# Side-chain swaps in a nanobody against a Protein NO VEIN C-terminal domain-containing protein

The target is a bacterial Protein NO VEIN C-terminal domain-containing protein, possibly a single domain of it. Its site combines a charged helical surface with neighboring strands and loops.

Target sequence: MKNNWDEKLTEDEVVKILSEQLEKEGWEIINQCFGQTKGHDIEAEKNGKTLIIEAKGAKANSYSPTKKRDFFDSNQIKSHFGRALVKIMSDLNKNPKNIYGIAHPDDELIKKTIGNIVPQLGKLNINHYWVKKDDKI

Starting nanobody (VHH): EVQLVESGGGVVQPGGSLRLSCAASGFSISGNSIYWYRQAAGIERELIASIYDGGYIYYVDSVKGRFTISRDNSENTMYLQMNSLRAEDTGLYYCATFYSEGDINRKVWGQGTLVTVSS

A model of the two together, with the target as the first chain:
Amino acid sequence: MKNNWDEKLTEDEVVKILSEQLEKEGWEIINQCFGQTKGHDIEAEKNGKTLIIEAKGAKANSYSPTKKRDFFDSNQIKSHFGRALVKIMSDLNKNPKNIYGIAHPDDELIKKTIGNIVPQLGKLNINHYWVKKDDKI
Amino acid sequence: EVQLVESGGGVVQPGGSLRLSCAASGFSISGNSIYWYRQAAGIERELIASIYDGGYIYYVDSVKGRFTISRDNSENTMYLQMNSLRAEDTGLYYCATFYSEGDINRKVWGQGTLVTVSS
């Protein structure tokens, strides 16, 4: 299977695309965090509820110190997903009333790697978002 | 001081036009997504128009074809041209954009300008 580098989303692109979709769904975006900065990748509010989303990409951001031409492999995808879950559990401990979610590109390798786990997130009341580049067109 | 200031609101008859302006100070709007929101009495404000940082423009269905969002980066100002105004367009109009503090984008809001559409 051939993957086009330009079709892969970075984490920052996932943050931007999902934020725009959430705005159209009536969420007010409060903050976005990019890169390695500590904080929540997306913080949004609607009807008195706060939504916190950790976003992951399929390739490194262009400004990354370890800039690579290759997209993330299965081991990296699992590692990034695991770190997002740890952060969510920590954040839940601090702010248990918030709604939490994880976002990934709608990417074949990502779906193969962690897609079967996504229904388990629902049982834990953690939302999951598949983000497509085509949603902007 | 980071600030957005709306102007151009007022009273207009149905079918009339208004042009809203939003001037930014203390930061540049260039490269940022820009937004207009509307708040009718008793409800949460709603997104009605935006220009995203990639150039994509969004309008909510109720204003498509009647409202035009634009920007002038050299004047550090965003605009909303409102034509064919209706009574249901009455409300407070807010501009918004992101202000970058390093890798954190925070949404910045104006205080609002009132538009009243009545005969």
């Amino acid at each position: 299977m051939k993957n086009n580098w330009d079709e892969k989303l970075t984490e920052d692109e996932v943050v931007k695309i999902l934020s725009e979709q959430l705005e159209k769904e009536g969420w007010e975006i409060i903050n976005q965090c990019f890169g390695q900065t500590k904080g929540h990748d997306i913080e949004a509010e609607k009807n008195g509820k706060t939504l916190i989303i950790e976003a992951k990409g399929a390739k490194a951001n262009s400004y990354s110190p370890t800039k690579k031409r290759d997209f993330f492999d299965s081991n990296q995808i699992k590692s990034h997903f695991g770190r997002a879950l740890v952060k969510i559990m920590s954040d839940l401990n601090k702010n248990p009333k918030n709604i939490y979610g994880i976002a990934h590109p709608d990417d074949e390798l990502i779906k193969k790697t962690i897609g079967n786990i996504v229904p388990q997130l629902g049982k834990l009341n953690i939302n999951h978002y598949w983000v497509k580049k085509d949603d902007k067109i | 001081e980071v600030q957005l200031v709306e102007s151009g609101g007022g009273v207009v008859q149905p079918g009339g036009s208004l042009r809203l302006s939003c001037a930014a100070s203390g930061f540049s709007i260039s490269g940022n997504s820009i937004y207009w929101y509307r708040q009718a009495a008793g409800i949460e404000r709603e997104l009605i128009a935006s220009i995203y940082d990639g150039g994509y423009i969004y309008y909510v269905d109720s204003v498509k074809g009647r409202f035009t969002i634009s920007r002038d980066n050299s004047e550090n100002t965003m605009y909303l041209q409102m034509n064919s105004l209706r009574a249901e367009d009455t409300g407070l109009y807010y501009c918004a954009t992101f202000y970058s503090e390093g890798d954190i984008n925070r949404k910045v809001w104006g205080q609002g300008t009132l538009v009243t559409v009545s005969s």

Numbering is sequential along each chain and follows no antibody scheme. All structures and binding effects described here are computed predictions, and none is a measurement.

The target's helix presents K16, E20, E23 and K24, mainly to the binder's CDR1 and CDR2. The target's strand from E28 to C33 and its loop residues F34 and T37 mostly meet CDR3, while the binder's framework reaches target E28 and N47.

Each design is built from, and compared with, the best one so far, called the reference. The starting nanobody is the first reference, and all swaps are in the binder.

## Design 1: Y35N

The CDR1 swap Y35N is predicted to be strongly deleterious. In the reference, Y35 lies against target E23 and hydrogen-bonds to it, whereas the variant has no reliable placement on the target. Asparagine can also donate a hydrogen bond, but it is probably too short to reach the glutamate.

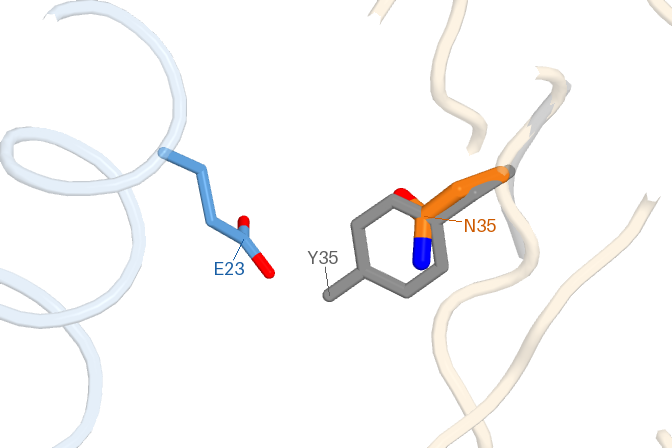
Y35N beside target E23, with the variant laid onto the reference pose, the old side chain in gray, the new one in orange and the target residue in blue. Each close-up shows one of several predicted models, with close polar atoms joined by dashes; the text follows the consensus of the predictions, so the two can differ.

## Design 2: D103K and N105L

Together, D103K and N105L in CDR3 are heavily disfavored by the calculation. Binder D103 and N105 form backbone hydrogen bonds with target F34 and Q32, respectively, and further hydrogen bonds with T37 and Q32. The variant yields no dependable complex. Either the charge reversal or the loss of the asparagine amide could unsettle this pairing.

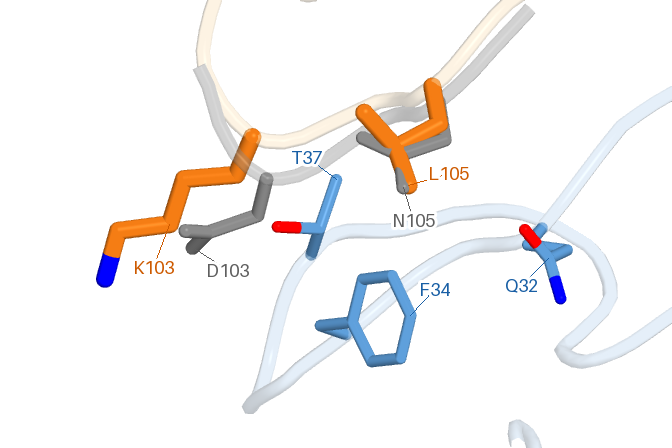
D103K and N105L with target Q32, F34 and T37.

## Design 3: Y35H

With Y35H in CDR1, the design underperforms the reference by a wide margin in silico. Histidine keeps an aromatic ring and can hydrogen-bond, yet the binder's position becomes uncertain. Taken with Y35N, this suggests that target E23 calls for the full reach of tyrosine and its hydroxyl.

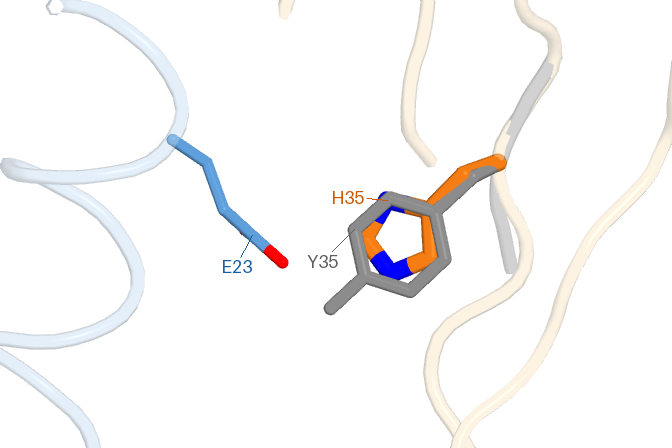
Y35H laid onto the reference pose, next to target E23.

## Design 4: Y56D and D103G

Combining Y56D in CDR2 with D103G in CDR3 is computed to be highly favorable, and this design becomes the reference. Binder Y56 only grazes target K24 and K136, and D56 makes no lasting contact. G103 keeps the backbone hydrogen bond to target F34 but gives up the aspartate's packing there and its bond to target T37. Elsewhere, binder Y52 gains contact with target K24.

Glycine may let CDR3 pair with less strain, or removing the ring at position 56 may let Y52 settle against the helix. The two contributions cannot be separated.

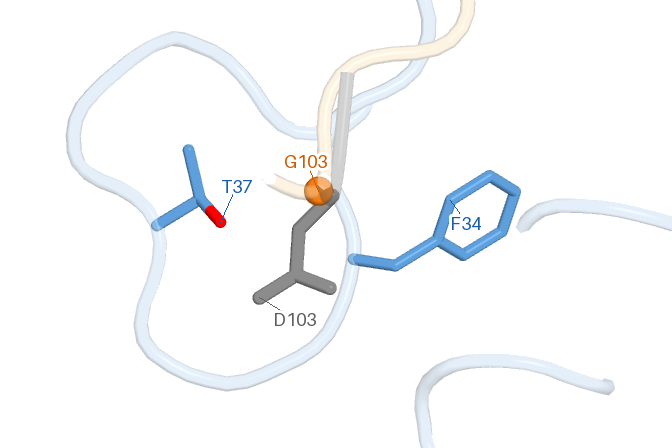
D103G with target F34 and T37.

## Design 5: Y58W and F98H

The design carrying Y58W in CDR2 and F98H in CDR3 is much less likely to bind, by the model. In the reference, binder Y58 rests against target K24, and F98 covers target I29 and Q32. No convincing complex emerges after the swaps. Polar histidine may be a poor partner for I29, and tryptophan may fit awkwardly at K24.

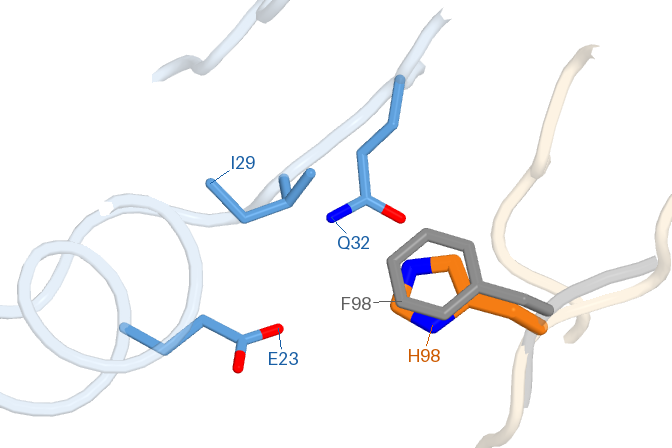
F98H with target E23, I29 and Q32.

## Design 6: I34V and K107M

The pair I34V in CDR1 and K107M in CDR3 is predicted to be beneficial, and both swaps are carried forward. Binder position 34 has no persistent target contact before or after. M107 loses the lysine's salt bridge to target E23, retains the backbone hydrogen bond to target I30 and now lies against target I29. Nonpolar contact plausibly outweighs the charge pair here, although an indirect effect of I34V is also possible.

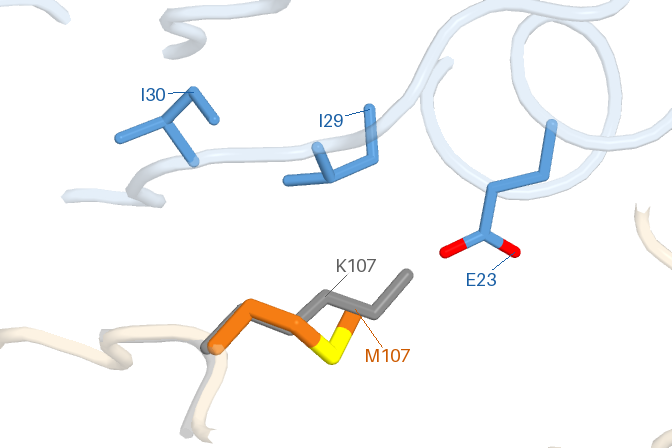
K107M with target E23, I29 and I30.

## Design 7: Y52F and D56E

The calculation disfavors the CDR2 swaps Y52F and D56E. In the reference, Y52 sits against target E20 and K24, and D56 brushes target K136. The variant docks differently, with F52 against target N116 and P119 and with E56 lacking a regular partner. The tyrosine hydroxyl may help hold CDR2 on the charged helix, but its removal is not tested alone.

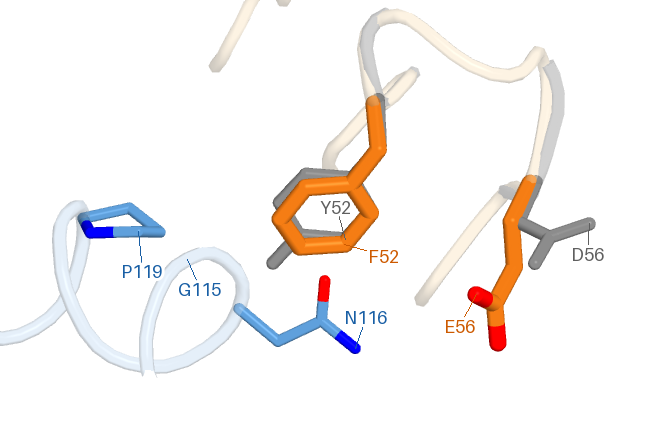
Y52F and D56E near target G115, N116 and P119, with the reference binder laid onto the new pose.

## Design 8: Y58Q and R106F

Introducing Y58Q in CDR2 and R106F in CDR3 is computed to be very unfavorable. The model cannot place this variant with confidence. Glutamine removes the ring that meets target K24, whereas binder R106 has only marginal contact with target I30 and N31. Loss of the ring is the more direct explanation, though phenylalanine could also reshape CDR3.

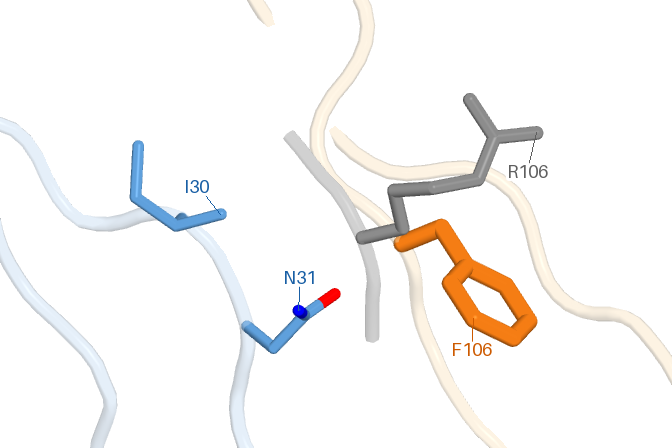
R106F laid onto the reference pose, near target I30 and N31.

## Design 9: Y52T and I104F

With Y52T in CDR2 and I104F in CDR3, the design greatly underperforms in silico. Reference Y52 contacts target E20 and K24, and I104 contacts target C33 and T37, but the variant's binding mode is unresolved. Threonine is probably too small to span the helical residues, and phenylalanine may crowd the end of the target strand.

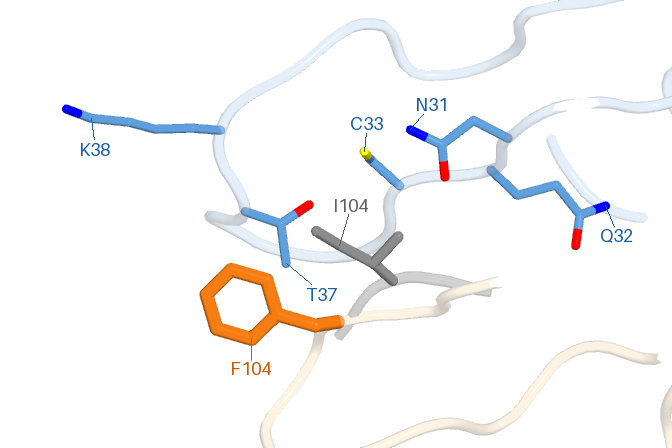
I104F with target N31, Q32, C33, T37 and K38.

## Design 10: Y35N

Made on the current reference, Y35N is strongly disfavored by the calculation. The swap again removes the tyrosine that touches and hydrogen-bonds to target E23, leaving no trustworthy pose. The swaps accepted since the start apparently do not compensate for this loss in CDR1.

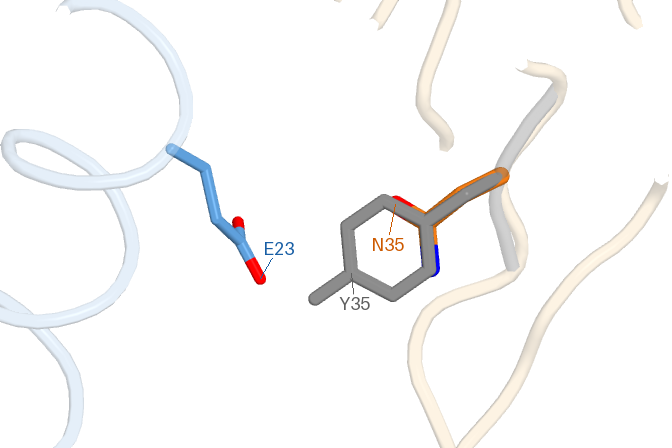
Y35N laid onto the reference pose, beside target E23.

## Design 11: Y58D and I104T

Y58D in CDR2 with I104T in CDR3 makes the nanobody far less likely to bind, by the model. The swaps alter residues that meet target K24 and target C33 and T37, respectively, and no well-defined complex results. Aspartate could in principle pair with the lysine, but it lacks a broad surface to lay along the lysine's hydrocarbon chain.

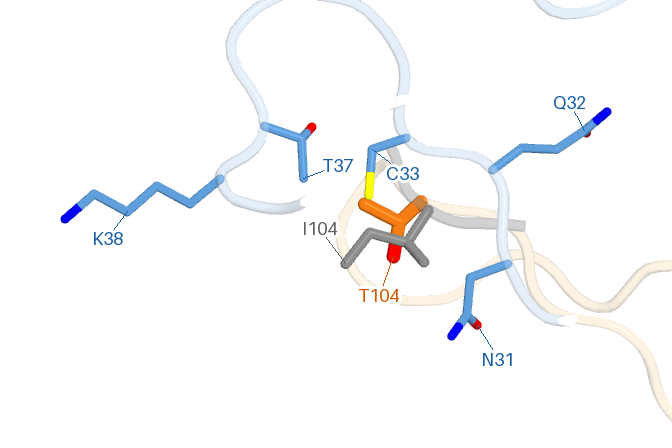
I104T laid onto the reference pose, with target N31, Q32, C33, T37 and K38.

## Design 12: Y58L and G103A

The swaps Y58L in CDR2 and G103A in CDR3 are predicted to be severely deleterious. The binder shifts to another pose, in which L58 has no sustained contact. A103 lies against target K132 and D134, and its backbone bonds to K132 instead of F34. Losing the aromatic ring, restricting the loop's backbone, or both may undermine the original arrangement.

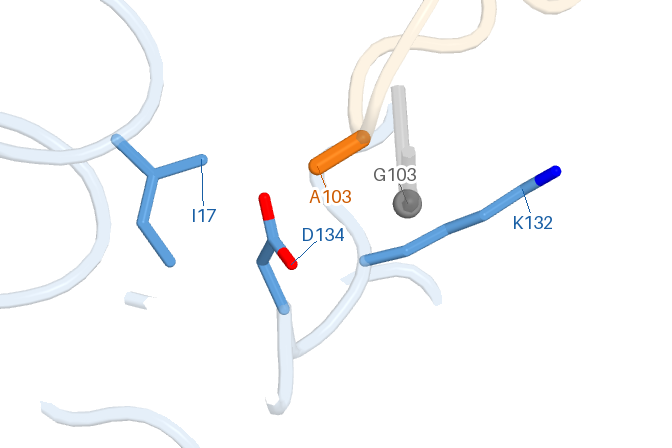
G103A near target I17, K132 and D134, with the reference binder laid onto the new pose.

## Design 13: Y52R and Y58Q

The CDR2 combination Y52R and Y58Q is computed to be highly unfavorable. It removes the rings covering target E20 and K24, and the binder finds no assured position. Arginine might complement E20, but it would also bring positive charge near K24, so aromatic side chains may suit this mixed-charge surface better.

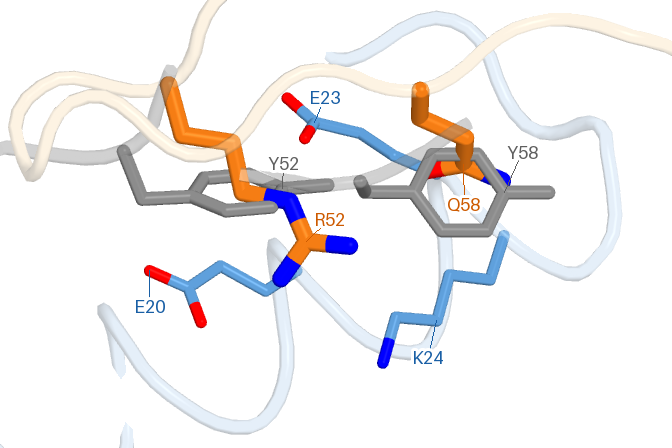
Y52R and Y58Q with target E20, E23 and K24.

## Design 14: I104T

On its own, I104T in CDR3 outperforms the reference in silico and is carried forward. Isoleucine presses against target C33 and T37, whereas threonine only skims these residues and target N31 and Q32. The contacts do not explain the gain, though a smaller, polar side chain may suit these largely polar surroundings. Design 11 differs from this one only by Y58D, which points to that swap as the cause of its predicted loss.

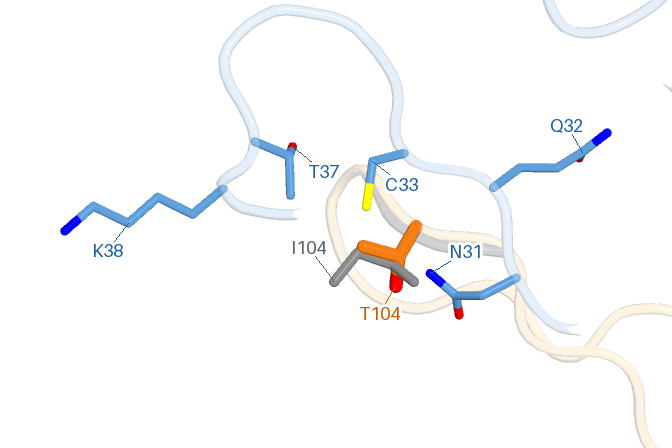
I104T with target N31, Q32, C33, T37 and K38.

## Design 15: Y58W

The single CDR2 swap Y58W is predicted to be deleterious. Tryptophan rests against target K24 just as tyrosine does, so the contacts give no clear reason, although its larger ring may fit less well. The penalty is milder than in design 5, hinting that F98H adds to the loss there, but the two references differ.

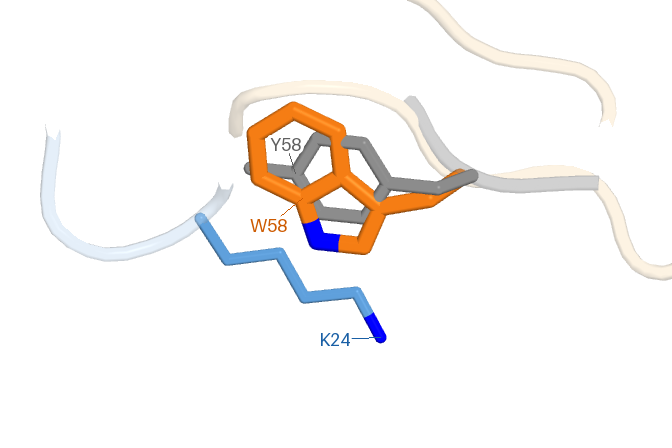
Y58W with target K24.

## Design 16: G103K and N105L

The calculation heavily disfavors G103K with N105L in CDR3. Reference G103 and N105 pair through their backbones with target F34 and Q32, and N105 adds packing against both and a further hydrogen bond to Q32. As in design 2, no credible complex is found. Lysine is less flexible in its backbone than glycine and leucine lacks the amide, and either could be responsible.

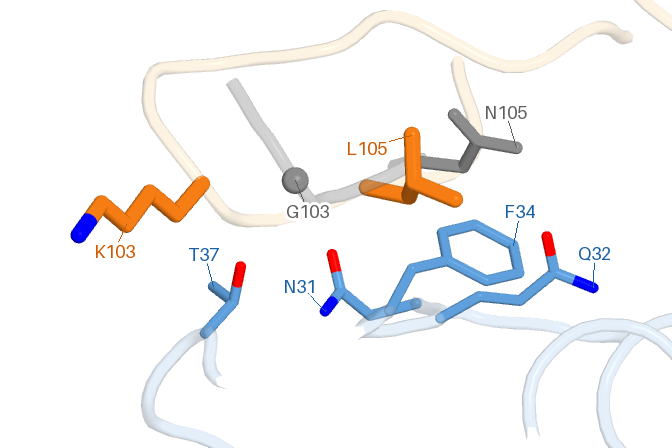
G103K and N105L laid onto the reference pose, with target N31, Q32, F34 and T37.

## Design 17: Y52F and Y58V

With Y52F and Y58V in CDR2, binding is much less likely, by the model. In this reference, Y52 hydrogen-bonds to target E23 and contacts E20 and K24, while Y58 also meets K24. The variant cannot be docked reliably. Phenylalanine has no hydroxyl to offer E23, and valine is probably too short to cover the lysine.

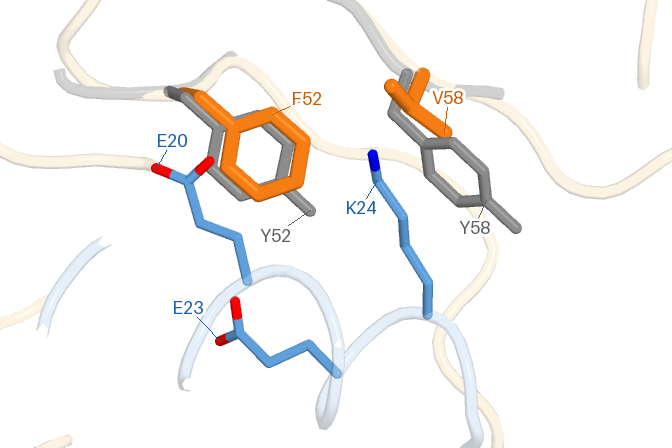
Y52F and Y58V with target E20, E23 and K24.

## Design 18: D56W and F98N

The design with D56W in CDR2 and F98N in CDR3 underperforms sharply in silico. Binder D56 makes only glancing contact with target K136, whereas F98 lies against target I29 and Q32. The variant's placement is uncertain. Losing the nonpolar ring is a plausible cause, consistent with design 5, but added bulk at position 56 may matter too.

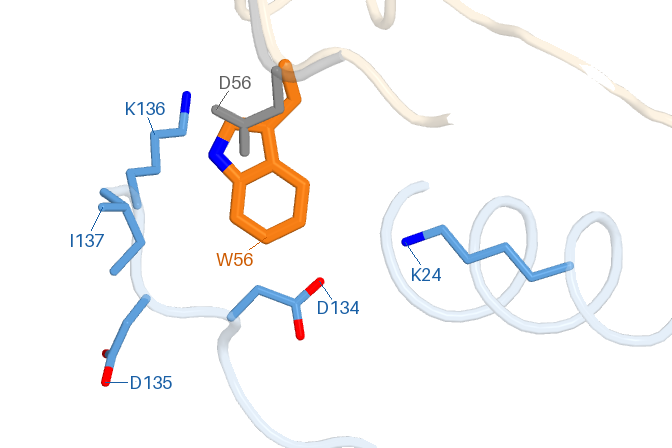
D56W laid onto the reference pose, near target K24, D134, D135, K136 and I137.

## The final design

The best design by prediction is design 14, which carries I34V, Y56D, D103G, I104T and K107M. It is computed to be far more favorable than the starting nanobody, and its interface is modelled with confidence.

Final sequence: EVQLVESGGGVVQPGGSLRLSCAASGFSISGNSVYWYRQAAGIERELIASIYDGGDIYYVDSVKGRFTISRDNSENTMYLQMNSLRAEDTGLYYCATFYSEGGTNRMVWGQGTLVTVSS

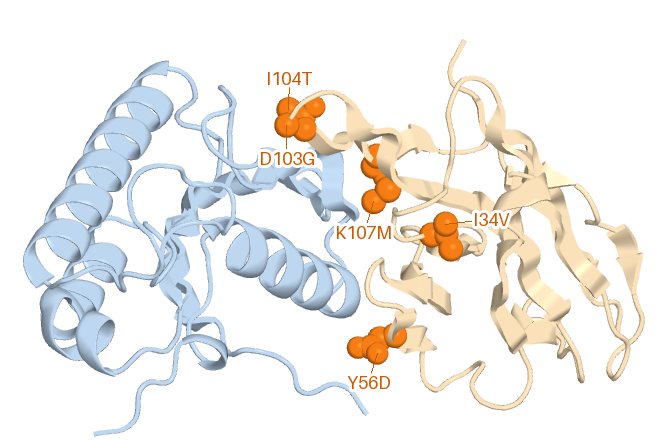
The whole final complex, with the target in pale blue, the binder in pale orange and the side chains that differ from the start as orange spheres.

## What this target wants from a binder

At the target's helix, the predictions favor tyrosines at binder positions 35, 52 and 58. Y35 and Y52 hydrogen-bond to target E23, Y52 covers target E20, and both Y52 and Y58 lie against target K24. Single swaps support Y35 and Y58, while the case for Y52 rests on paired swaps.

Along the target's strand and the following loop, they favor a CDR3 whose positions 103, 105 and 107 form backbone hydrogen bonds with target F34, Q32 and I30. The preferred combination has glycine at 103, a small polar threonine at 104, an asparagine at 105 for target Q32, and nonpolar F98 and M107 against target I29. Of these choices, only T104 is tested in isolation. Binder V34 and D56 belong to favorable pairs but have little or no target contact.

Other modelled contacts persist without being varied. Binder D53 and R45 form salt bridges with target K16 and E28, and binder E44, L47 and W109 meet target N47, E23 and E28, respectively.

The predictions argue against shortening Y35 or replacing Y58, even with tryptophan or with a charge complementary to target K24. With less certainty about the individual swap, they also disfavor replacing Y52, making position 98 polar, putting phenylalanine at 104, or combining lysine at 103 with leucine at 105.